Side-chain edits in a minibinder for homoserine dehydrogenase

The binder covered a hydrophobic stretch of helix and strand on Desulfovibrio homoserine dehydrogenase, bordered by loops bearing charged residues. All structures and binding effects described here were computed, not measured.

Target sequence: MAIVGLGRVGTFFLERLLKHANEGIRITAVVEMRDTPGKLRAQEEGIPIYTLGELSDHSENLDLIFELTGSLNVRAQLKSDLALAGNSRTIVVPETVAHVISCLLGEGCLPDVHPDKGF

Starting binder, 70 residues: SPAARAAERVIRKEIQKAVIRSAKRFIQRFREAADAGELNDATDDRLVQDHLQDLLRLGRKYGRKDAAVH

Predicted complex (target, then binder):
């Protein structure tokens, strides 16, 4: 699987998967251009970091892509790039699914608000 | 207590297995639709919603009400 966007939501999802998931869940790619905590964690784990365009070119063996930026433009571009790469076998999965998985795997849900700041 | 911690670890393992099985069913259904030439925006949305409902059922089964609240 791959994760697109390692902001607050994506970093939480990545860390939850690394902490609670075992060899049944393998994270093989991430997309994040900024120096976020999630990007740093992916680098520590040796997970490849791609641009959005590069991800579709490396999608041959991907089952799932979690699109966690909250941008409709990113989601649309990702689906378009997969189609142009001839990939009809990789699923783009929305943030709502990632949130529920995070809640199931861990000790609580990702807050809809900012837990460390209270806003 | 050590017994309570051991029971929680077992439950967490069962939840992890259930999440993986749900994801595998979702992937299989997506691939079946692709092979049948039935993928489109409506079918994609339906498969995603079915997967979401399956995960929410797991939340209820294992007492993870936080998953259901969102």
């Amino acid at each position: 699987m791959a994760i697109v966007g390692l902001g607050r939501v994506g970093t939480f999802f990545l860390e939850r998967l690394l902490k609670h998931a075992n060899e049944g869940i393998r994270i093989t790619a991430v997309v994040e251009m900024r120096d976020t905590p999630g990007k740093l964690r992916a680098q520590e784990e040796g997970i490849p970091i791609y641009t959005l365009g590069e991800l579709s070119d490396h999608s041959e063996n991907l089952d799932l892509i979690f699109e966690l930026t909250g941008s409709l433009n990113v989601r649309a571009q990702l689906k378009s790039d997969l189609a142009l790469a001839g990939n009809s076998r990789t699923i783009v999965v929305p943030e709502t699914v990632a949130h529920v998985i995070s809640c199931l795997l861990g000790e609580g849900c990702l807050p809809d608000v900012h837990p460390d700041k209270g806003f | 207590s050590p017994a309570a911690r051991a029971a929680e670890r077992v439950i967490r393992k069962e939840i992890q297995k259930a999440v993986i099985r749900s994801a595998k069913r979702f992937i299989q259904r997506f691939r079946e639709a692709a092979d049948a030439g039935e993928l489109n925006d409506a079918t994609d949305d339906r498969l995603v919603q079915d997967h979401l409902q399956d995960l929410l059922r797991l939340g209820r089964k294992y007492g993870r009400k936080d998953a259901a609240v969102h």

The binder's first helix ran from target Leu104 and Leu105 across to Leu64 and Ile91, while its second lay along target Pro94, Val97, Val100 and Leu104. Each variant was made from, and compared with, the best binder so far, called the working design.

Variant 1. Phe26Val/Leu52Phe changed both helices. Binder Phe26 had rested on target Leu64 and Ile91, and binder Leu52 on target Val97 and Val100. The predicted verdict was greatly reduced binding. No reliable pose emerged, and the pair alone could not show which edit was responsible.

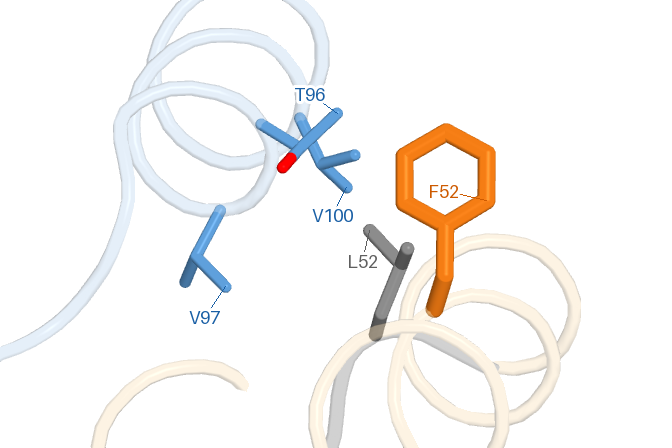
Leu52Phe beside target Thr96, Val97 and Val100, with the old side chain gray, the new one orange and target residues blue. In every panel, a dashed line is a polar contact in that particular model; the text counts only contacts that most of the models share.

Variant 2. Leu52Phe alone replaced the leucine lying against target Val97 and Val100. As for this edit, the binder ended up with far worse predicted binding. It again lacked a dependable placement, suggesting that an aromatic ring was too bulky for this part of the target helix.

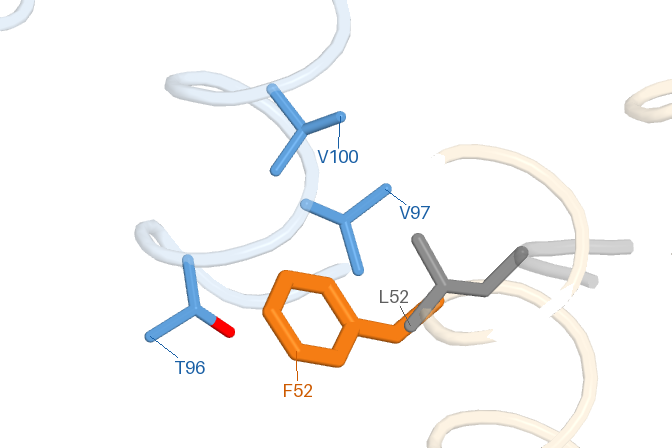
Leu52Phe beside target Thr96, Val97 and Val100.

Variant 3. Phe30Val shrank a first-helix residue that touched target Arg89, Thr90 and Ile91. Checked in silico, it looked like a large upgrade, and it became the working design. Val30 touched only target Ile91, and the pose shifted: binder Gln16 and Ile20 settled against target His20, while binder Val19 left target Ile101. The smaller side chain probably let the whole helix seat better.

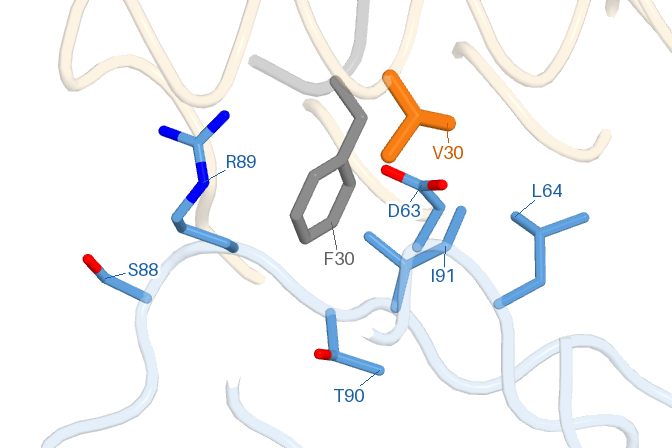
Phe30Val among target Asp63, Leu64, Arg89, Thr90 and Ile91.

Variant 4. Ala34Leu enlarged a first-helix residue resting on target Arg89. The edit was a large loss for predicted binding. The complex could not be modelled with confidence, perhaps because leucine had too little room against the target loop.

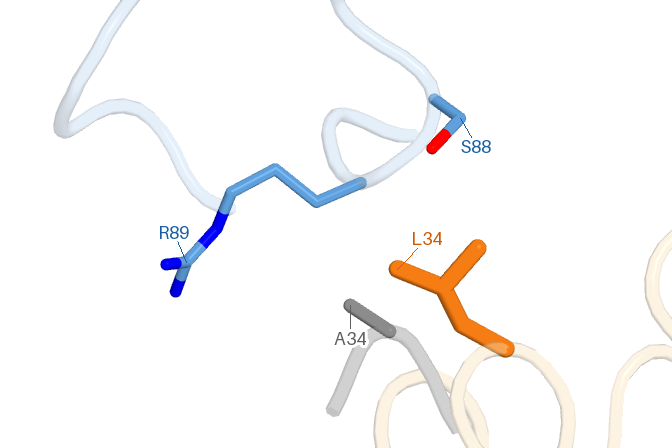
Ala34Leu near target Ser88 and Arg89.

Variant 5. Leu55His replaced a second-helix leucine nestled among target Val100, Ile101 and Leu104. The computed verdict was sharply reduced binding, with no trustworthy pose. Histidine's polar ring would probably lack hydrogen-bond partners among these hydrocarbon side chains.

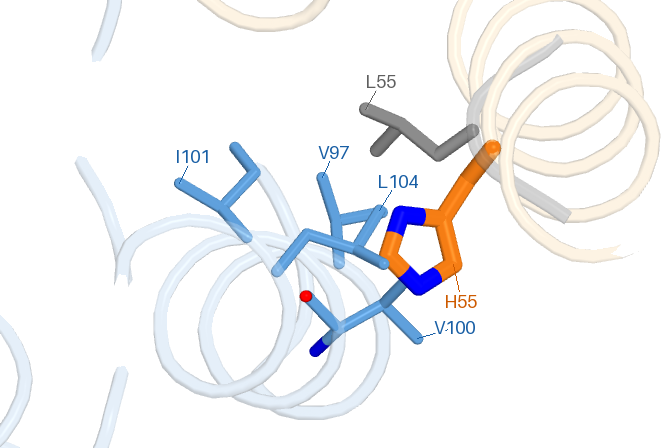
Leu55His, overlaid on the earlier pose, with target Val97, Val100, Ile101 and Leu104.

Variant 6. Ala34Gly/His70Asn changed the alanine against target Arg89 and the binder's last residue, which had no lasting target contact. The binder ended up with about the same predicted binding, and neither edit was kept. Gly34 made a backbone hydrogen bond to target Arg89, possibly offsetting the lost methyl group, while binder Asn70 stayed unengaged.

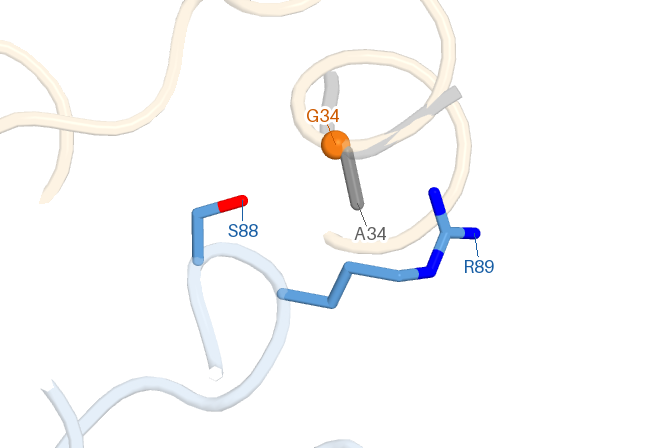
Ala34Gly near target Ser88 and Arg89.

Variant 7. Arg31Met replaced a first-helix arginine that lay against target Asp63 and formed a salt bridge with it. In silico, this looked like a major downgrade. No convincing pose remained to explain why, so the missing charge could not be assumed to be the cause.

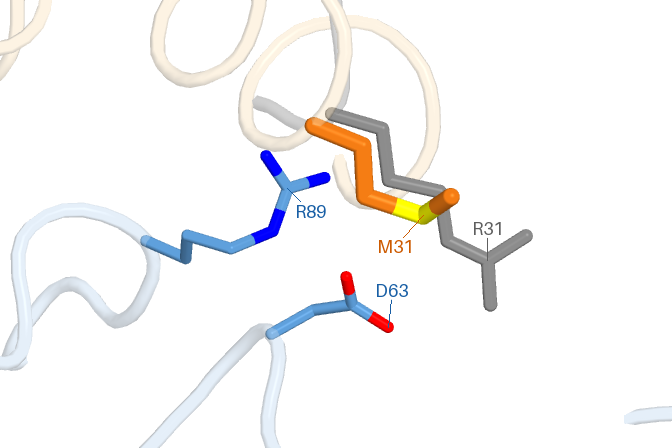
Arg31Met, overlaid on the earlier pose, with target Asp63 and Arg89.

Variant 8. Leu39Tyr/Arg64Tyr introduced two tyrosines. Binder Leu39, in the connecting loop, had touched target Arg89 and Ile91; binder Arg64 had touched target Leu104 and hydrogen-bonded to the Cys103 and Gly106 backbones. The pair was a heavy loss for modelled binding. Tyr39 met target Ser88 and the Thr90 backbone, Tyr64 stayed on the same target residues, and binder Ile20 and Lys24 lost contacts. Either ring might have disturbed the first helix's seating.

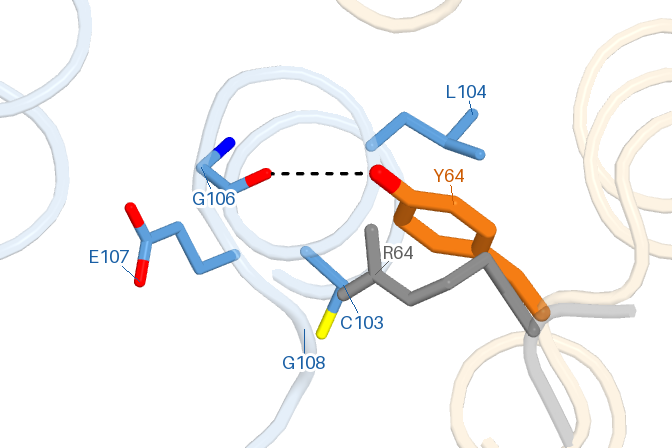
Arg64Tyr beside target Cys103, Leu104 and Gly106.

Variant 9. Asp35Glu lengthened a first-helix acid paired with target Arg89. The predicted verdict was essentially unchanged binding, so Asp35 stayed. Glu35 found no consistent partner, suggesting that this salt bridge contributed little.

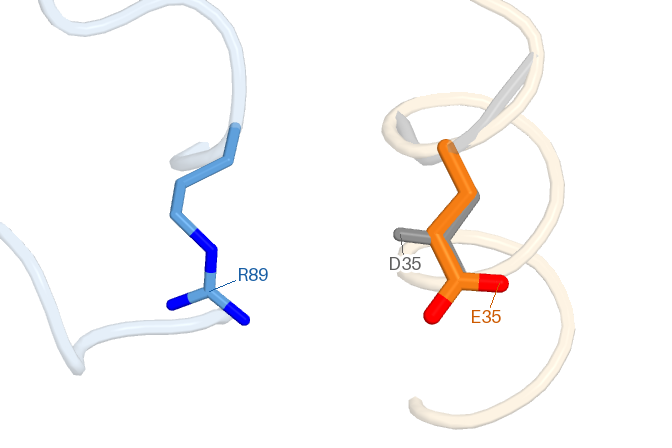
Asp35Glu near target Arg89.

Variant 10. Gln16Met/Arg31Asn altered two first-helix residues. Gln16 had touched target His20 and Leu105, hydrogen-bonding to the latter's backbone, and Arg31 had paired with target Asp63. The binder ended up binding far worse in the prediction, without a reliable pose. Methionine's side chain could not donate glutamine's hydrogen bond, but either edit might have caused the drop.

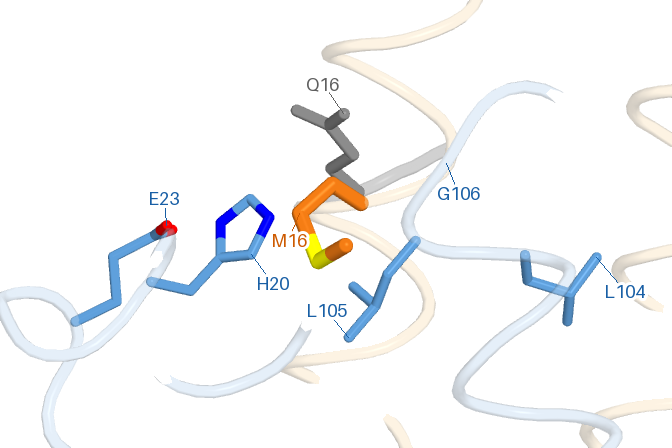
Gln16Met, overlaid on the earlier pose, with target His20, Glu23 and Leu105.

Variant 11. Leu39Met changed the loop residue against target Arg89 and Ile91. Checked computationally, it looked like a wash and was set aside. Met39 moved to target Ser88, while binder Leu47 and Val48 took up contact with target Ile91, perhaps compensating.

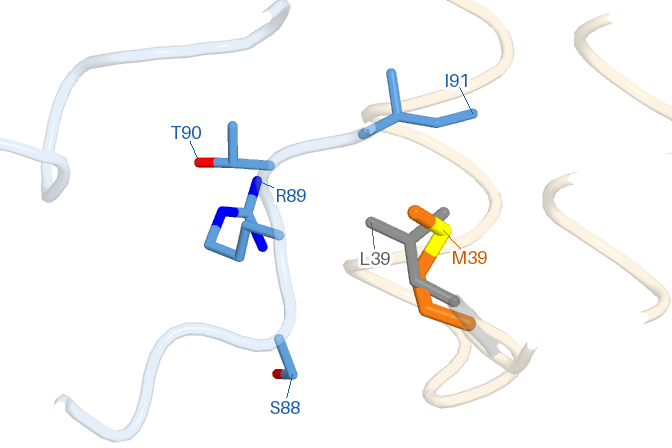
Leu39Met beside target Ser88, Arg89, Thr90 and Ile91.

Variant 12. Ile15Tyr replaced a first-helix isoleucine resting on target Leu104. This was a large loss for predicted binding. Tyr15 still reached that leucine, while binder Arg12 lost its salt bridge to target Glu107. The bulky, polar-tipped ring may have fitted poorly, though the contacts did not clearly explain the size of the drop.

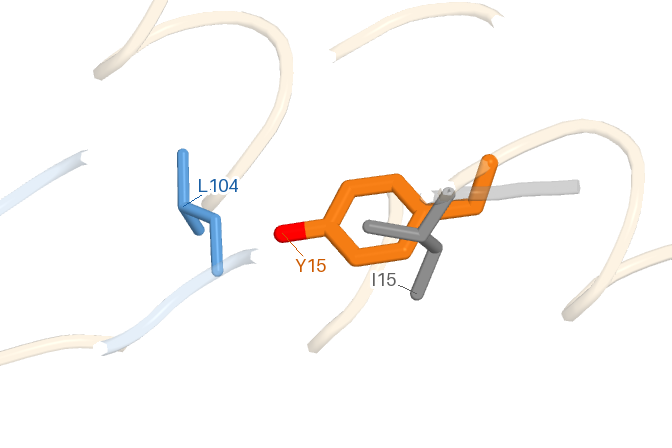
Ile15Tyr beside target Leu104.

Variant 13. Arg31Lys exchanged the basic residue paired with target Asp63. The computed verdict was little change in binding, and arginine was retained. Lys31 preserved both the packing and the salt bridge, as might be expected of another long, positive side chain.

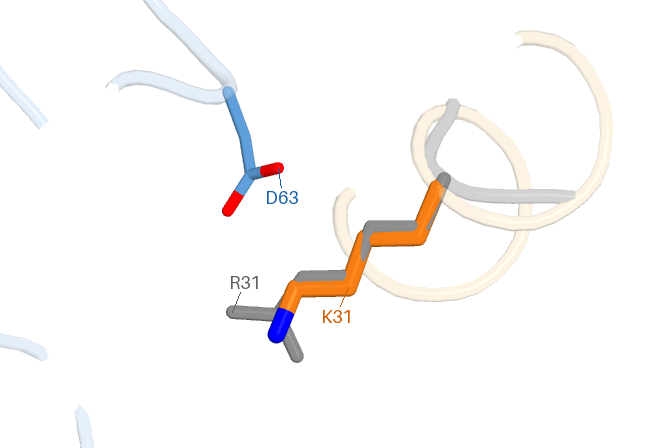
Arg31Lys beside target Asp63.

Variant 14. Ile15Leu/Asp44Gln changed the isoleucine on target Leu104 and a second-helix aspartate on target Ile91. The binder ended up with better predicted binding, and both edits entered the working design. Each new residue kept its predecessor's contact, and Gln44 added a hydrogen bond to target Lys79. Glutamine's longer, neutral side chain or leucine's different branching could have helped; their effects were not separated.

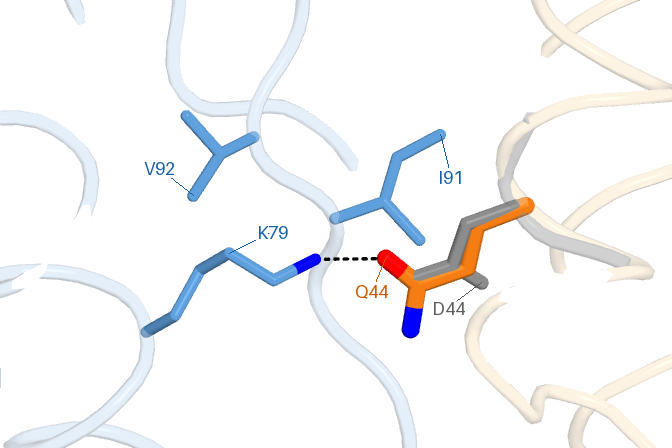
Asp44Gln near target Lys79, Ile91 and Val92.

Variant 15. Asp41Trp/Gly59Met enlarged two second-helix residues. Asp41 had formed a salt bridge with target Lys79, and Gly59 had only grazed target Leu104. In silico, the pair looked like a downgrade. Trp41 leaned on target Lys79, Met59 reached target Leu104 and Pro111, and binder Arg64 lost its hold on target Cys103, Leu104 and Gly106. Methionine may have displaced that arginine, although tryptophan could also have contributed.

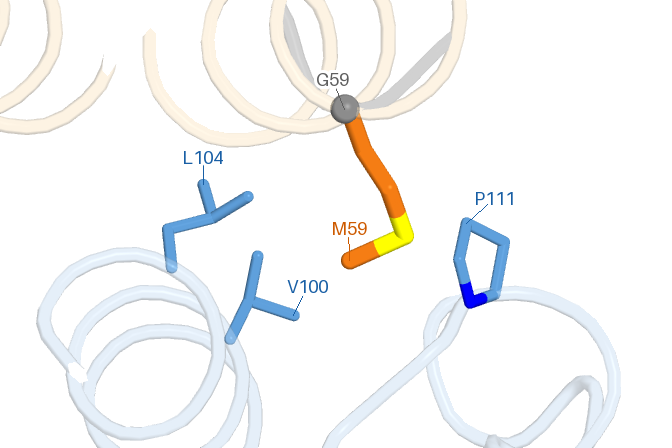
Gly59Met among target Val100, Leu104 and Pro111.

Variant 16. Asp66Ile replaced an acid late in the second helix that touched target Cys109. The edit was a gain for predicted binding and was carried forward. Ile66 met target Val113, and binder Leu15, Leu56 and Arg64 reached target Leu110, Phe119 and Asp112, respectively, although binder Arg12 lost its salt bridge. A nonpolar side chain probably suited the hydrophobic residues of the target's terminal loop better.

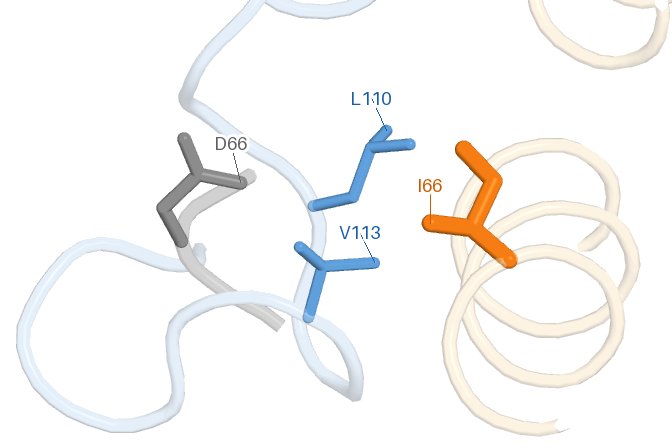
Asp66Ile, with the old binder overlaid on the new pose, beside target Leu110 and Val113.

Variant 17. Arg31Gly removed the side chain paired with target Asp63. The predicted verdict was roughly unchanged binding, and the edit was not kept. Gly31 only brushed target Arg89, and contacts with target Asp112 and Val113 disappeared. The salt bridge thus seemed dispensable, at least in this working design, leaving the earlier methionine result unexplained.

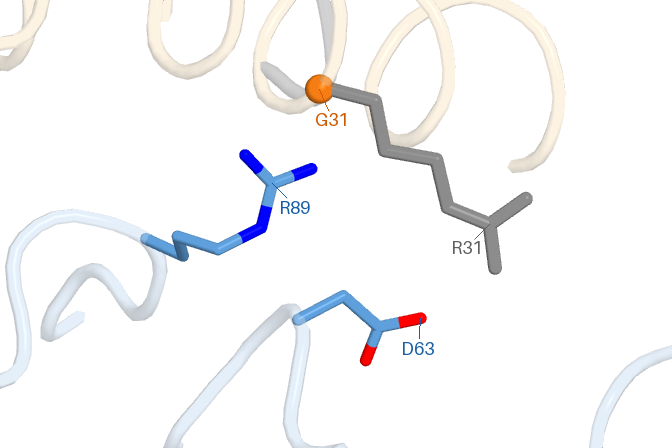
Arg31Gly near target Asp63 and Arg89.

Variant 18. Leu55Phe changed the leucine among target Val100, Ile101 and Leu104. The binder was predicted to bind about as well as before, so leucine stayed. Phe55 rested on target Val97 and Ile101. Tolerance of this ring suggested that histidine's difficulty had been polarity more than size.

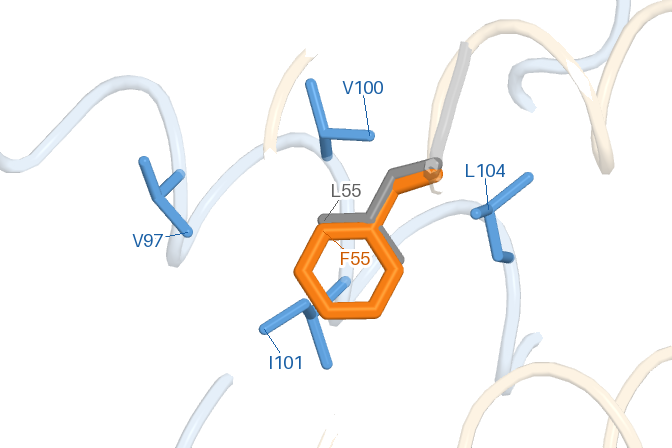
Leu55Phe among target Val97, Val100, Ile101 and Leu104.

Variant 19. Asp41Gly removed the acid paired with target Lys79. Checked in silico, it looked like a wash and was not adopted. Gly41 made no persistent target contact, so this salt bridge, too, probably added little.

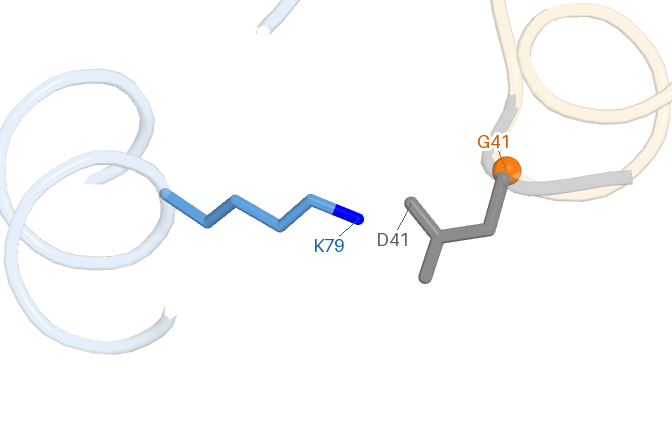
Asp41Gly near target Lys79.

The best design overall was variant 16, carrying Ile15Leu/Phe30Val/Asp44Gln/Asp66Ile. Its predicted binding was far better than that of the start, and its interface was modelled with confidence.

Final sequence: SPAARAAERVIRKELQKAVIRSAKRFIQRVREAADAGELNDATQDRLVQDHLQDLLRLGRKYGRKIAAVH

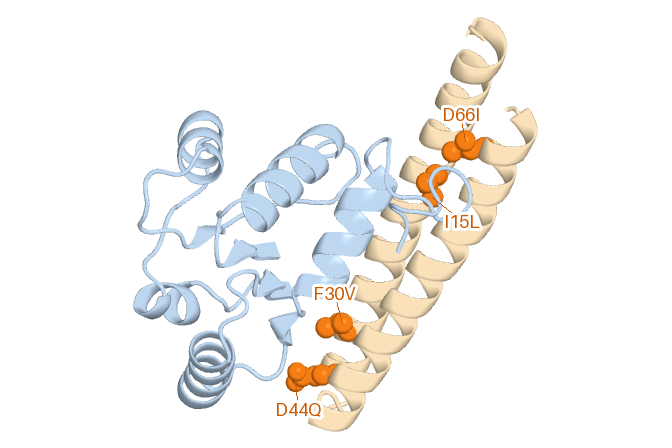
The whole final complex, with the target pale blue, the binder pale orange and side chains that differ from the start as orange spheres.

The predictions favored a hydrophobic face with closely matched side-chain sizes. Binder Leu15, Val19, Leu52, Leu55 and Leu56 covered the target helix from Thr96 to Leu105, while binder Phe26, Ile27 and Val30 covered the region around target Leu64 and Ile91. On the binder, they favored compact valine at 30, leucine at 52, alanine or glycine at 34, an aliphatic residue at 15, a nonpolar one at 55 and isoleucine at 66. Gln44 was favored in combination with Leu15.

Salt bridges from binder positions 31, 35 and 41 could each be lost at little predicted cost, although position 31 accepted lysine and glycine but not methionine. The other choices the predictions argued against were tyrosine at 15, phenylalanine at 30 or 52, leucine at 34, and polar histidine at 55, where the binder faced the target's hydrophobic helix.